User: What surface does this 63-residue minibinder cover on its target, S-adenosylmethionine decarboxylase from Cyanobacteriota?

Target: MPVIRSHHLSAILTVSPRFVSWQEVDFLALLKEAVSAAQLTAVGEVAHTFQPQGISVALLLAESHVALHFWPDLQKVAIDIHVCDYQQENQHKAEHLAELLTAKLTDPNLRAVKATDPAPVWHYLSASG

Starting binder: RKRSSEDERLIVFFDGKRLEANLSDAKIENPDGSDFVSVSFTVNLDGKEYEVTAFFPPPFFFR

A model of the two together, with the target as the first chain:
Amino acid sequence: MPVIRSHHLSAILTVSPRFVSWQEVDFLALLKEAVSAAQLTAVGEVAHTFQPQGISVALLLAESHVALHFWPDLQKVAIDIHVCDYQQENQHKAEHLAELLTAKLTDPNLRAVKATDPAPVWHYLSASG
Amino acid sequence: RKRSSEDERLIVFFDGKRLEANLSDAKIENPDGSDFVSVSFTVNLDGKEYEVTAFFPPPFFFR
Repeated sequence: MPVIRSHHLSAILTVSPRFVSWQEVDFLALLKEAVSAAQLTAVGEVAHTFQPQGISVALLLAESHVALHFWPDLQKVAIDIHVCDYQQENQHKAEHLAELLTAKLTDPNLRAVKATDPAPVWHYLSASG
Repeated sequence: RKRSSEDERLIVFFDGKRLEANLSDAKIENPDGSDFVSVSFTVNLDGKEYEVTAFFPPPFFFR
């Protein structure tokens, strides 16, 4: 019987101040660039801007999805990546996407391994059934 | 039949490297009145151990 395996990565990242003025189109472009570089295929997109603030964008992928939620007042994004193994193992693509998004969204001078500065940490979960 | 297989980790991407720890080895604290969970763990970078701390909202760990 075929087993479905899924890879889930989630993070809350403190982002560069340069993103404060970014709009839906800018975050969608960032996601599409990262997805393409990770060898994943985008097949659809959605975006919404909330009042009084906040932006959510998501890409539907052939292998599942990626979603990004931006809180400009907190300078934070929440990211969810869900990639399934379909005809091939895709864990490396999901992790590559997480690495690319970290590099695109966080300032290198703010990424620290000290207890006093939060590191850009990803929670990884895989499951099969 | 056994339960479905799960693998749960904490991953840090730093200096072109993938650093990881098992979530089960992390110290997880939820101080009184806090809307955040503190997660502390160690990673190995070039043969040295470093302590890393991150903050997550509670639903991240209590879904």

Advisor: It covers the target's W122 to S126 strand, the preceding loop, and parts of a nearby helix and sheet. The binder's first strand pairs with that strand backbone to backbone, while several hydrophobic side chains gather around target V121. All structures and outcomes here are computed, and only experiments could confirm them. Each mutant is built on and compared with the baseline, the best design so far.

User: If the baseline acquires E8G+E51D+V52I+F60S, which direction would binding move?

Advisor: Downward, the predictions say. Binder E8 normally hydrogen-bonds to target H123 and rests against L125, while binder F60 touches target S10. The mutant has no reliable placement. Losing those side chains may matter, as may putting flexible glycine in a strand, but no edit is isolated.

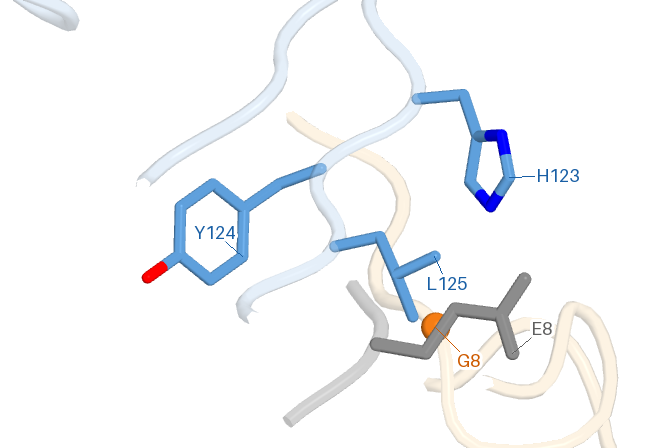
E8G beside target H123, Y124 and L125, with the old side chain gray, the new orange and target residues blue. These views use one predicted model apiece and draw its polar contacts as dashes; the discussion ignores those that don't recur across predictions.

User: Quick question: does V52Q+F55E make it bind better?

Advisor: No, predicted binding stays about the same, so the baseline stands. Binder position 52 only grazes the target either way. Position 55 leaves target P118 and binder T53 loses its backbone bond to target A119, but new contacts from binder S5 and F14 may compensate.

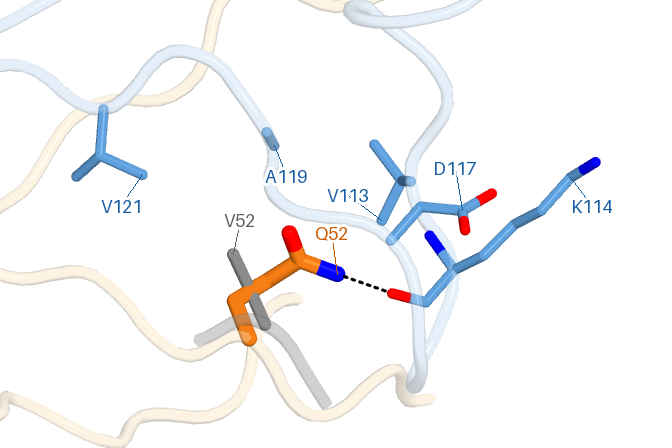
V52Q near target V113, K114, D117, A119 and V121.

User: Is complex formation favoured or disfavoured by T53V?

Advisor: Disfavoured, as modelled. Both residues make the same backbone hydrogen bond to target A119. Valine replaces threonine's hydroxyl with a methyl, but the contacts don't explain the decline.

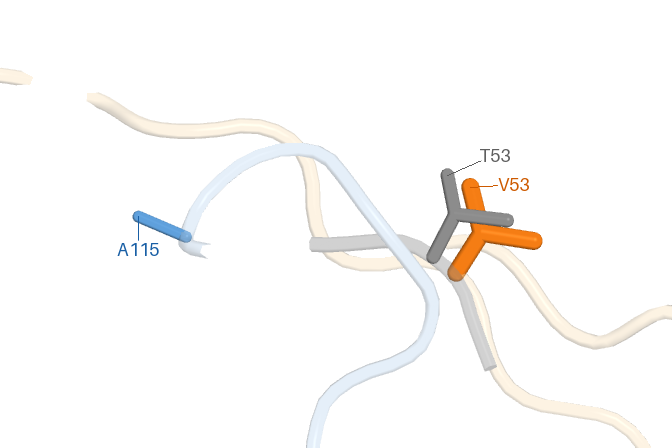
T53V near target A115.

User: Does E8S compromise binding relative to the baseline?

Advisor: Yes, it is predicted to. Serine keeps the hydrogen bond to target H123 but loses glutamate's packing against H123 and L125, probably because it is too short to lie across them.

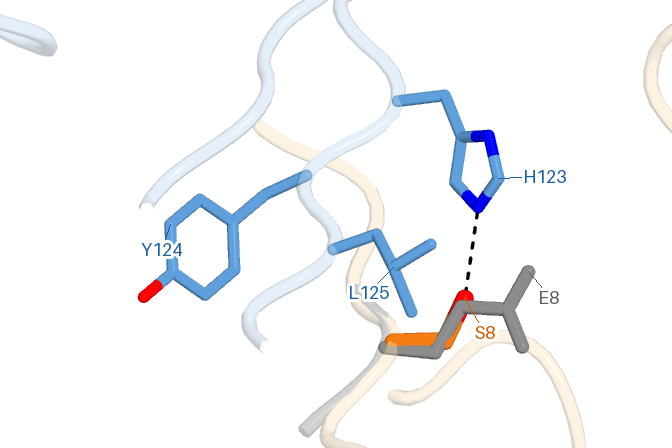
E8S beside target H123, Y124 and L125.

User: How's binding affected by R9W+V12W+L23Q+F55L?

Advisor: Negatively, by prediction. Binder W12 extends beyond target V121 to A119 and P120, and binder Q23 gains a hydrogen bond to target H123. Positions 9 and 55 keep their partners. The added contacts leave the decline unexplained.

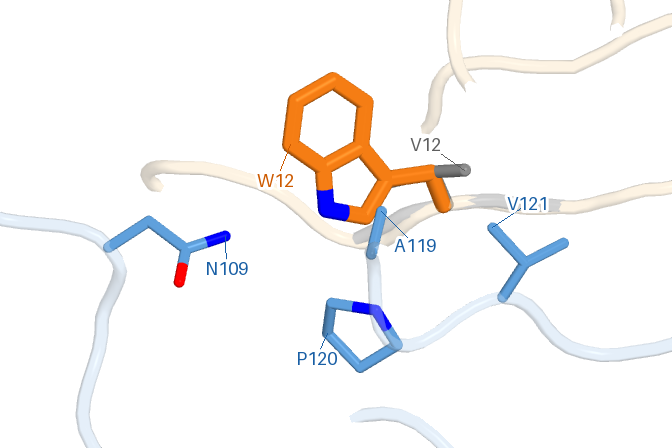
V12W near target N109, A119, P120 and V121.

User: Would V12L+F56L be considered an affinity-maturing change?

Advisor: Yes, predicted affinity rises, and this becomes the baseline. Binder L12, longer than valine, reaches target P120 as well as V121. Position 56 shifts from target V121 to H123, and binder F36 settles against target I12 and W71. The leucines may fit this surface better, though neither can be credited alone.

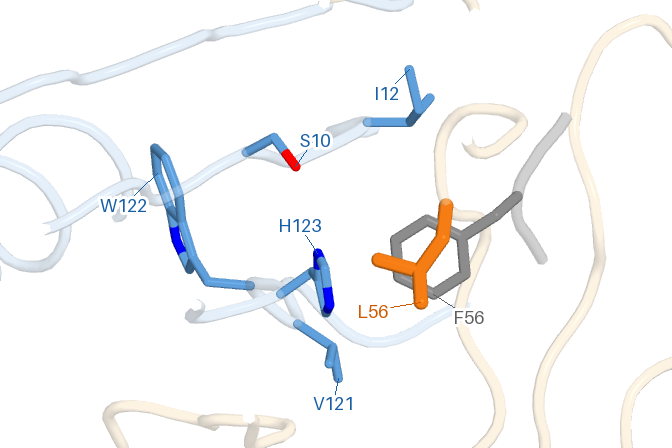
F56L near target S10, I12, V121, W122 and H123.

User: Suppose the baseline gains E8I+R9I+A54I+F55Q. Which way does binding go?

Advisor: Sharply downward in the prediction, with no dependable bound arrangement. In the baseline, binder E8 and R9 hold target H123 to L125, binder A54 meets target V121, and binder F55 lies against target I12, K76 and P118. Isoleucine cannot make a side-chain hydrogen bond at 8 and may be too bulky at 54.

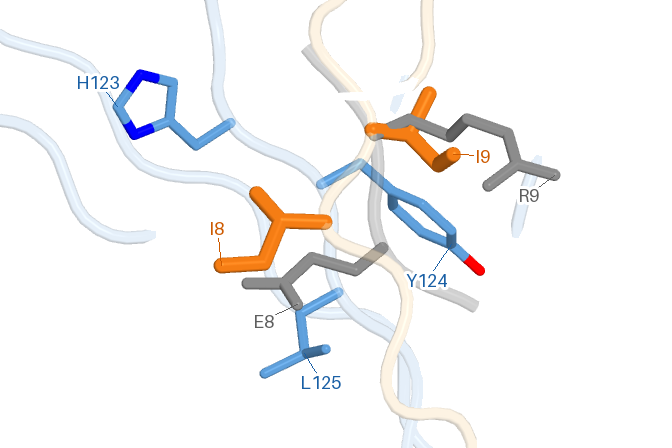
R9I and E8I beside target H123, Y124 and L125.

User: Does S4F+T53V make it bind the target better?

Advisor: No, it is expected to bind worse. Binder F4 spreads over target A127 to G129, where serine merely brushed S128, and binder V53 keeps its backbone bond. However, binder E8 and F36 lose packing against target H123 and W71, respectively. T53V was unfavourable alone and may contribute again.

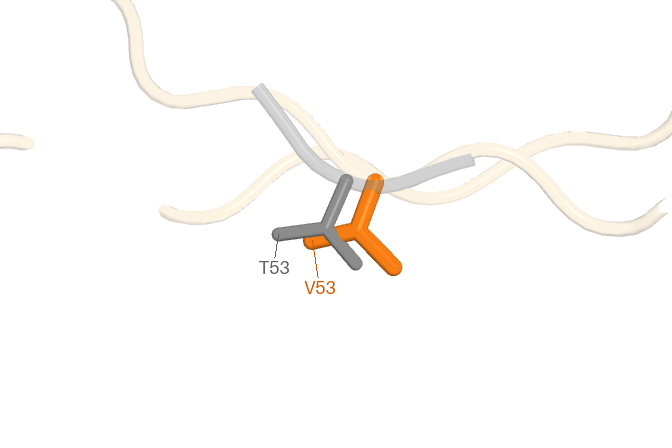
T53V, with no target residue close enough to draw.

User: Is complex formation favoured or disfavoured by D7N+L12V+S24K+F55E?

Advisor: Neither, as computed, so the baseline stays. Binder E55 trades packing on target K76 and P118 for a salt bridge to K76, and binder N7 adds a hydrogen bond to target S126. Binder V12 retreats from target P120 and V121, while position 24 remains unengaged. Gains and losses may cancel.

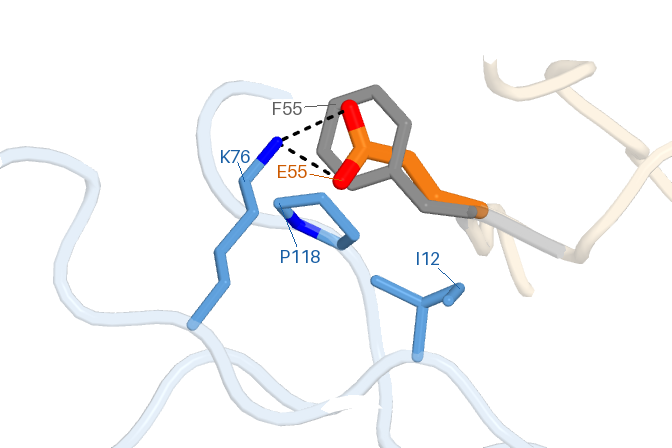
F55E near target I12, K76 and P118.

User: Does E8S+F14I+F55E+F60N compromise binding?

Advisor: No, it's a predicted improvement and the new baseline. Binder E55 pairs its negative charge with target K76 while still lying against I12 and P118, and binder F61 gains contact with target W71. Binder S8 retains only the hydrogen bond to target H123, and binder I14 and N60 make no lasting contact. The salt bridge and aromatic packing plausibly help, although earlier mutants containing F55E were neutral.

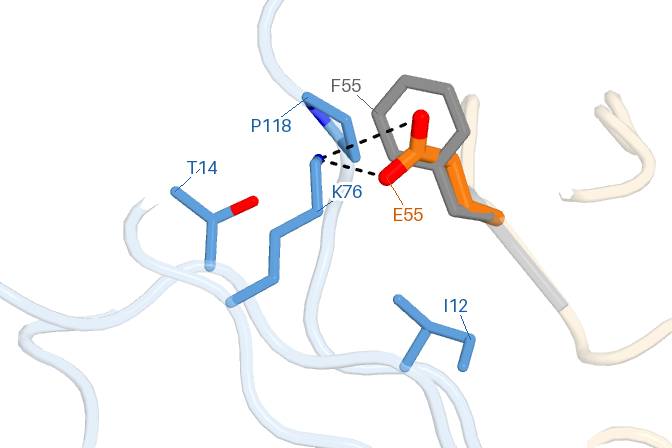
F55E near target I12, T14, K76 and P118.

User: How's binding affected by R9M+R18E+F61A+F62W?

Advisor: Very negatively in the prediction, which finds no convincing placement. R18E puts a negative charge where arginine formed a salt bridge with target E95. F61A removes the ring touching target W71, F62W enlarges the one against target A78 and D80, and R9M alters a neighbour of target Y124. Repulsion and disrupted packing are both possible causes.

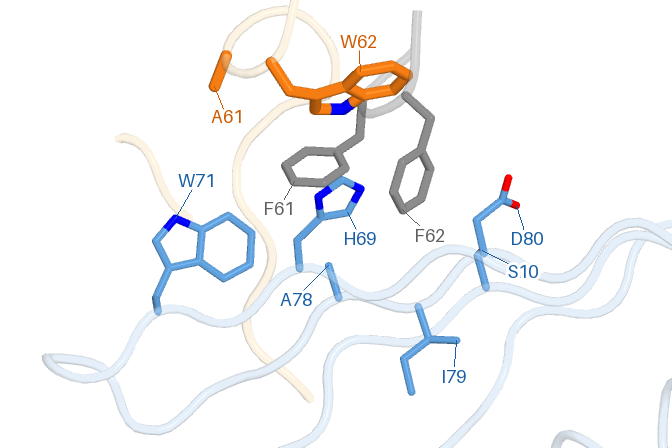
F62W and F61A laid onto the earlier pose, near target S10, H69, W71, A78 and D80.

User: Would S4Q+I11F+F13Q+I14T count as affinity-maturing?

Advisor: No, it erodes predicted affinity. Binder F13 spans the target's helix and W122, whereas Q13 leaves target E95, A98 and W122 for T102 and a backbone bond to P120. Binder F11 turns from target Y124 toward L9 and W122, binder T14 engages target P108 and L110, and binder Q4 skims target S128. Binder L10 and L12 both lose target V121, suggesting that the first strand sits less well.

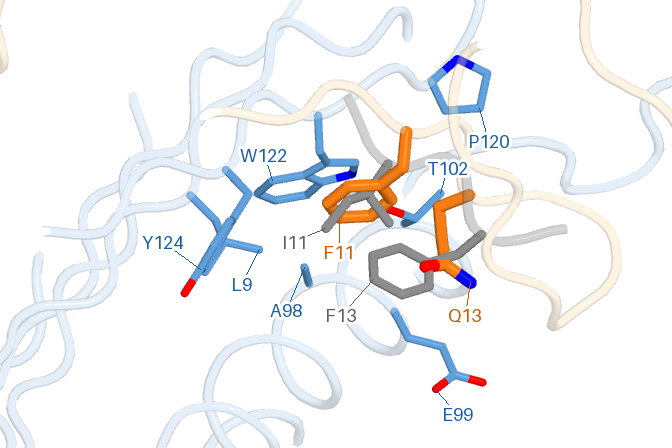
F13Q and I11F near target L9, A98, E99, T102, P120, W122 and Y124.

User: If the baseline picks up S8I+T42S, where would binding move?

Advisor: Downward, as modelled. Binder I8 touches target H123 but cannot replace serine's hydrogen bond. Nearby, binder D7 loses its backbone bond to target S126, suggesting that this end of the pairing loosens. Binder position 42 stays off the interface, though an indirect effect is possible.

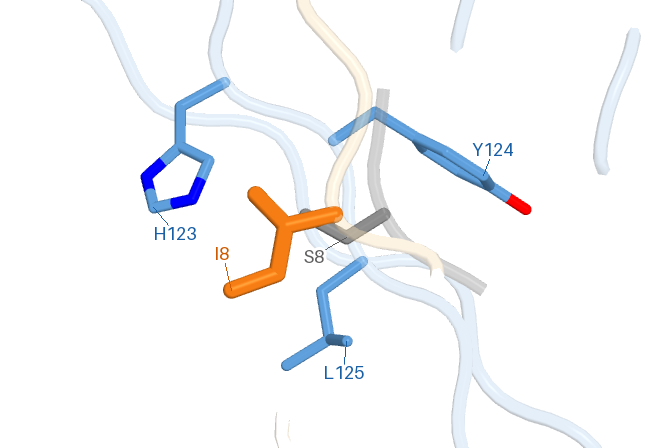
S8I beside target H123, Y124 and L125.

User: Quick one: does S5F+S8L improve binding?

Advisor: No, predicted binding is far worse, and the complex is too uncertain to read contacts from. Binder S5 and S8 hydrogen-bond to target S128 and H123, respectively. Replacing both hydroxyls with hydrophobic bulk may unfasten that stretch.

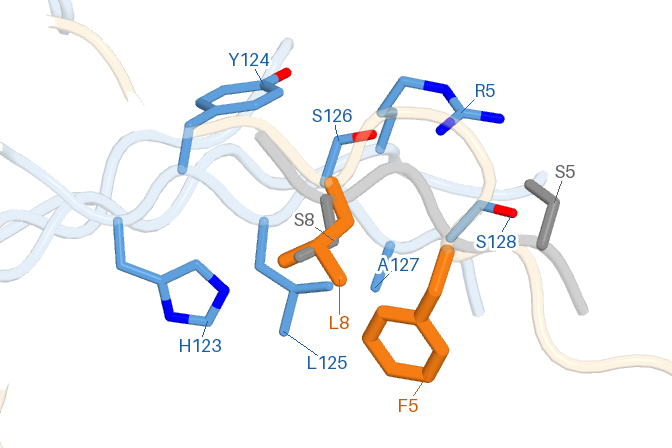
S5F and S8L laid onto the earlier pose, near target R5 and H123 to S128.

User: Is complex formation favoured or disfavoured by R63Q?

Advisor: Favoured, by prediction, so it joins the baseline. The edit removes a positive charge from the binder's last residue. Neither side chain touches the target consistently, so the contacts offer no explanation.

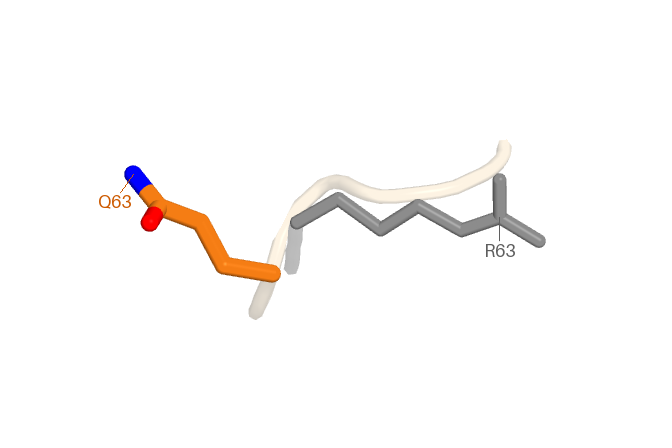
R63Q, with no target residue close enough to draw.

User: Does D7Y+S8I+D15Y+F62R compromise binding?

Advisor: Yes, severely, as computed. Binder F62 sits against target S10, H69, A78, I79 and D80, and arginine abandons that patch. Binder I8 also gives up the hydrogen bond to target H123. These losses probably outweigh binder Y7's backbone bond to target S126 and binder Y15's glancing contact with target R111 and A112.

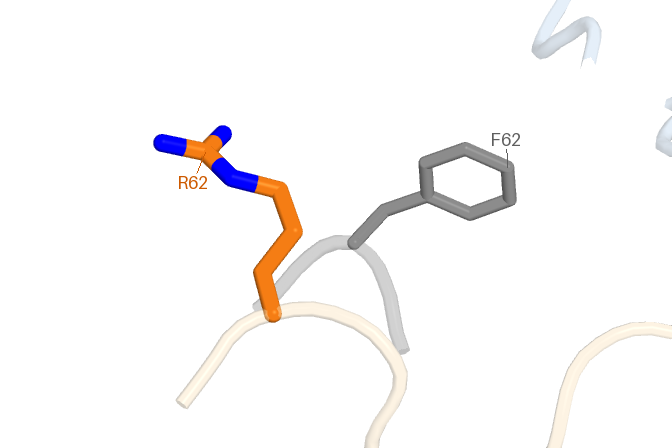
F62R with the old binder laid onto the new pose and no target residue close enough to draw.

User: How's binding affected by L23F?

Advisor: Hardly at all in the prediction, so leucine stays. Both side chains rest against target H123, and the larger ring finds no new partner.

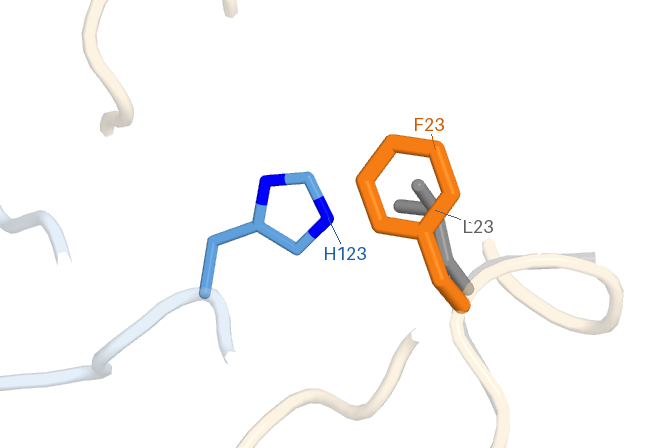
L23F beside target H123.

User: Which design comes out best overall?

Advisor: The one carrying E8S+V12L+F14I+F55E+F56L+F60N+R63Q. It is predicted to bind far better than the start, with a confidently modelled interface.

Final binder: RKRSSEDSRLILFIDGKRLEANLSDAKIENPDGSDFVSVSFTVNLDGKEYEVTAELPPPNFFQ

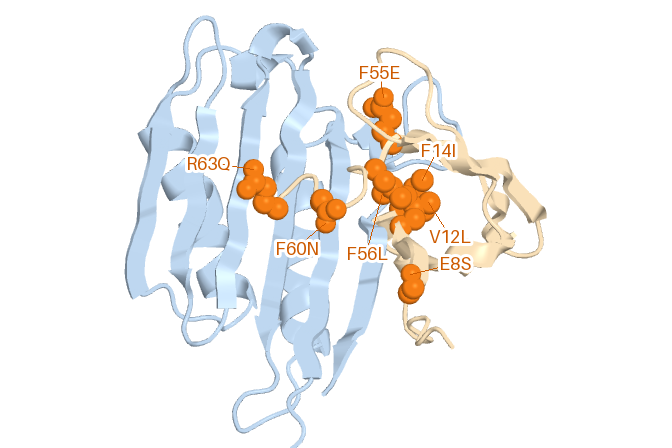
The final complex, with the target pale blue, the binder pale orange and side chains that differ from the start as orange spheres.

User: What does this target want from a binder?

Advisor: The predictions favour a paired strand, with binder R9 and I11 bonding through their backbones to target Y124 and W122. Hydrophobic binder residues L10, L12, F41 and A54 surround target V121, while binder L23 and L56 meet target H123. Position 8 appears to need a side chain that hydrogen-bonds to that histidine.

Around this core, the favoured design places aromatic F13 against the target's helix and W122, and aromatic F36, F61 and F62 on the target's sheet. Binder R18 and E55 supply opposite charges to target E95 and K76.

The predictions disfavour valine at binder position 53 and mutants with hydrophobic residues at 8, a reversed charge at 18, or no ring at 13, 61 or 62. Apart from T53V, those warnings come from combined edits, so each position's share remains uncertain.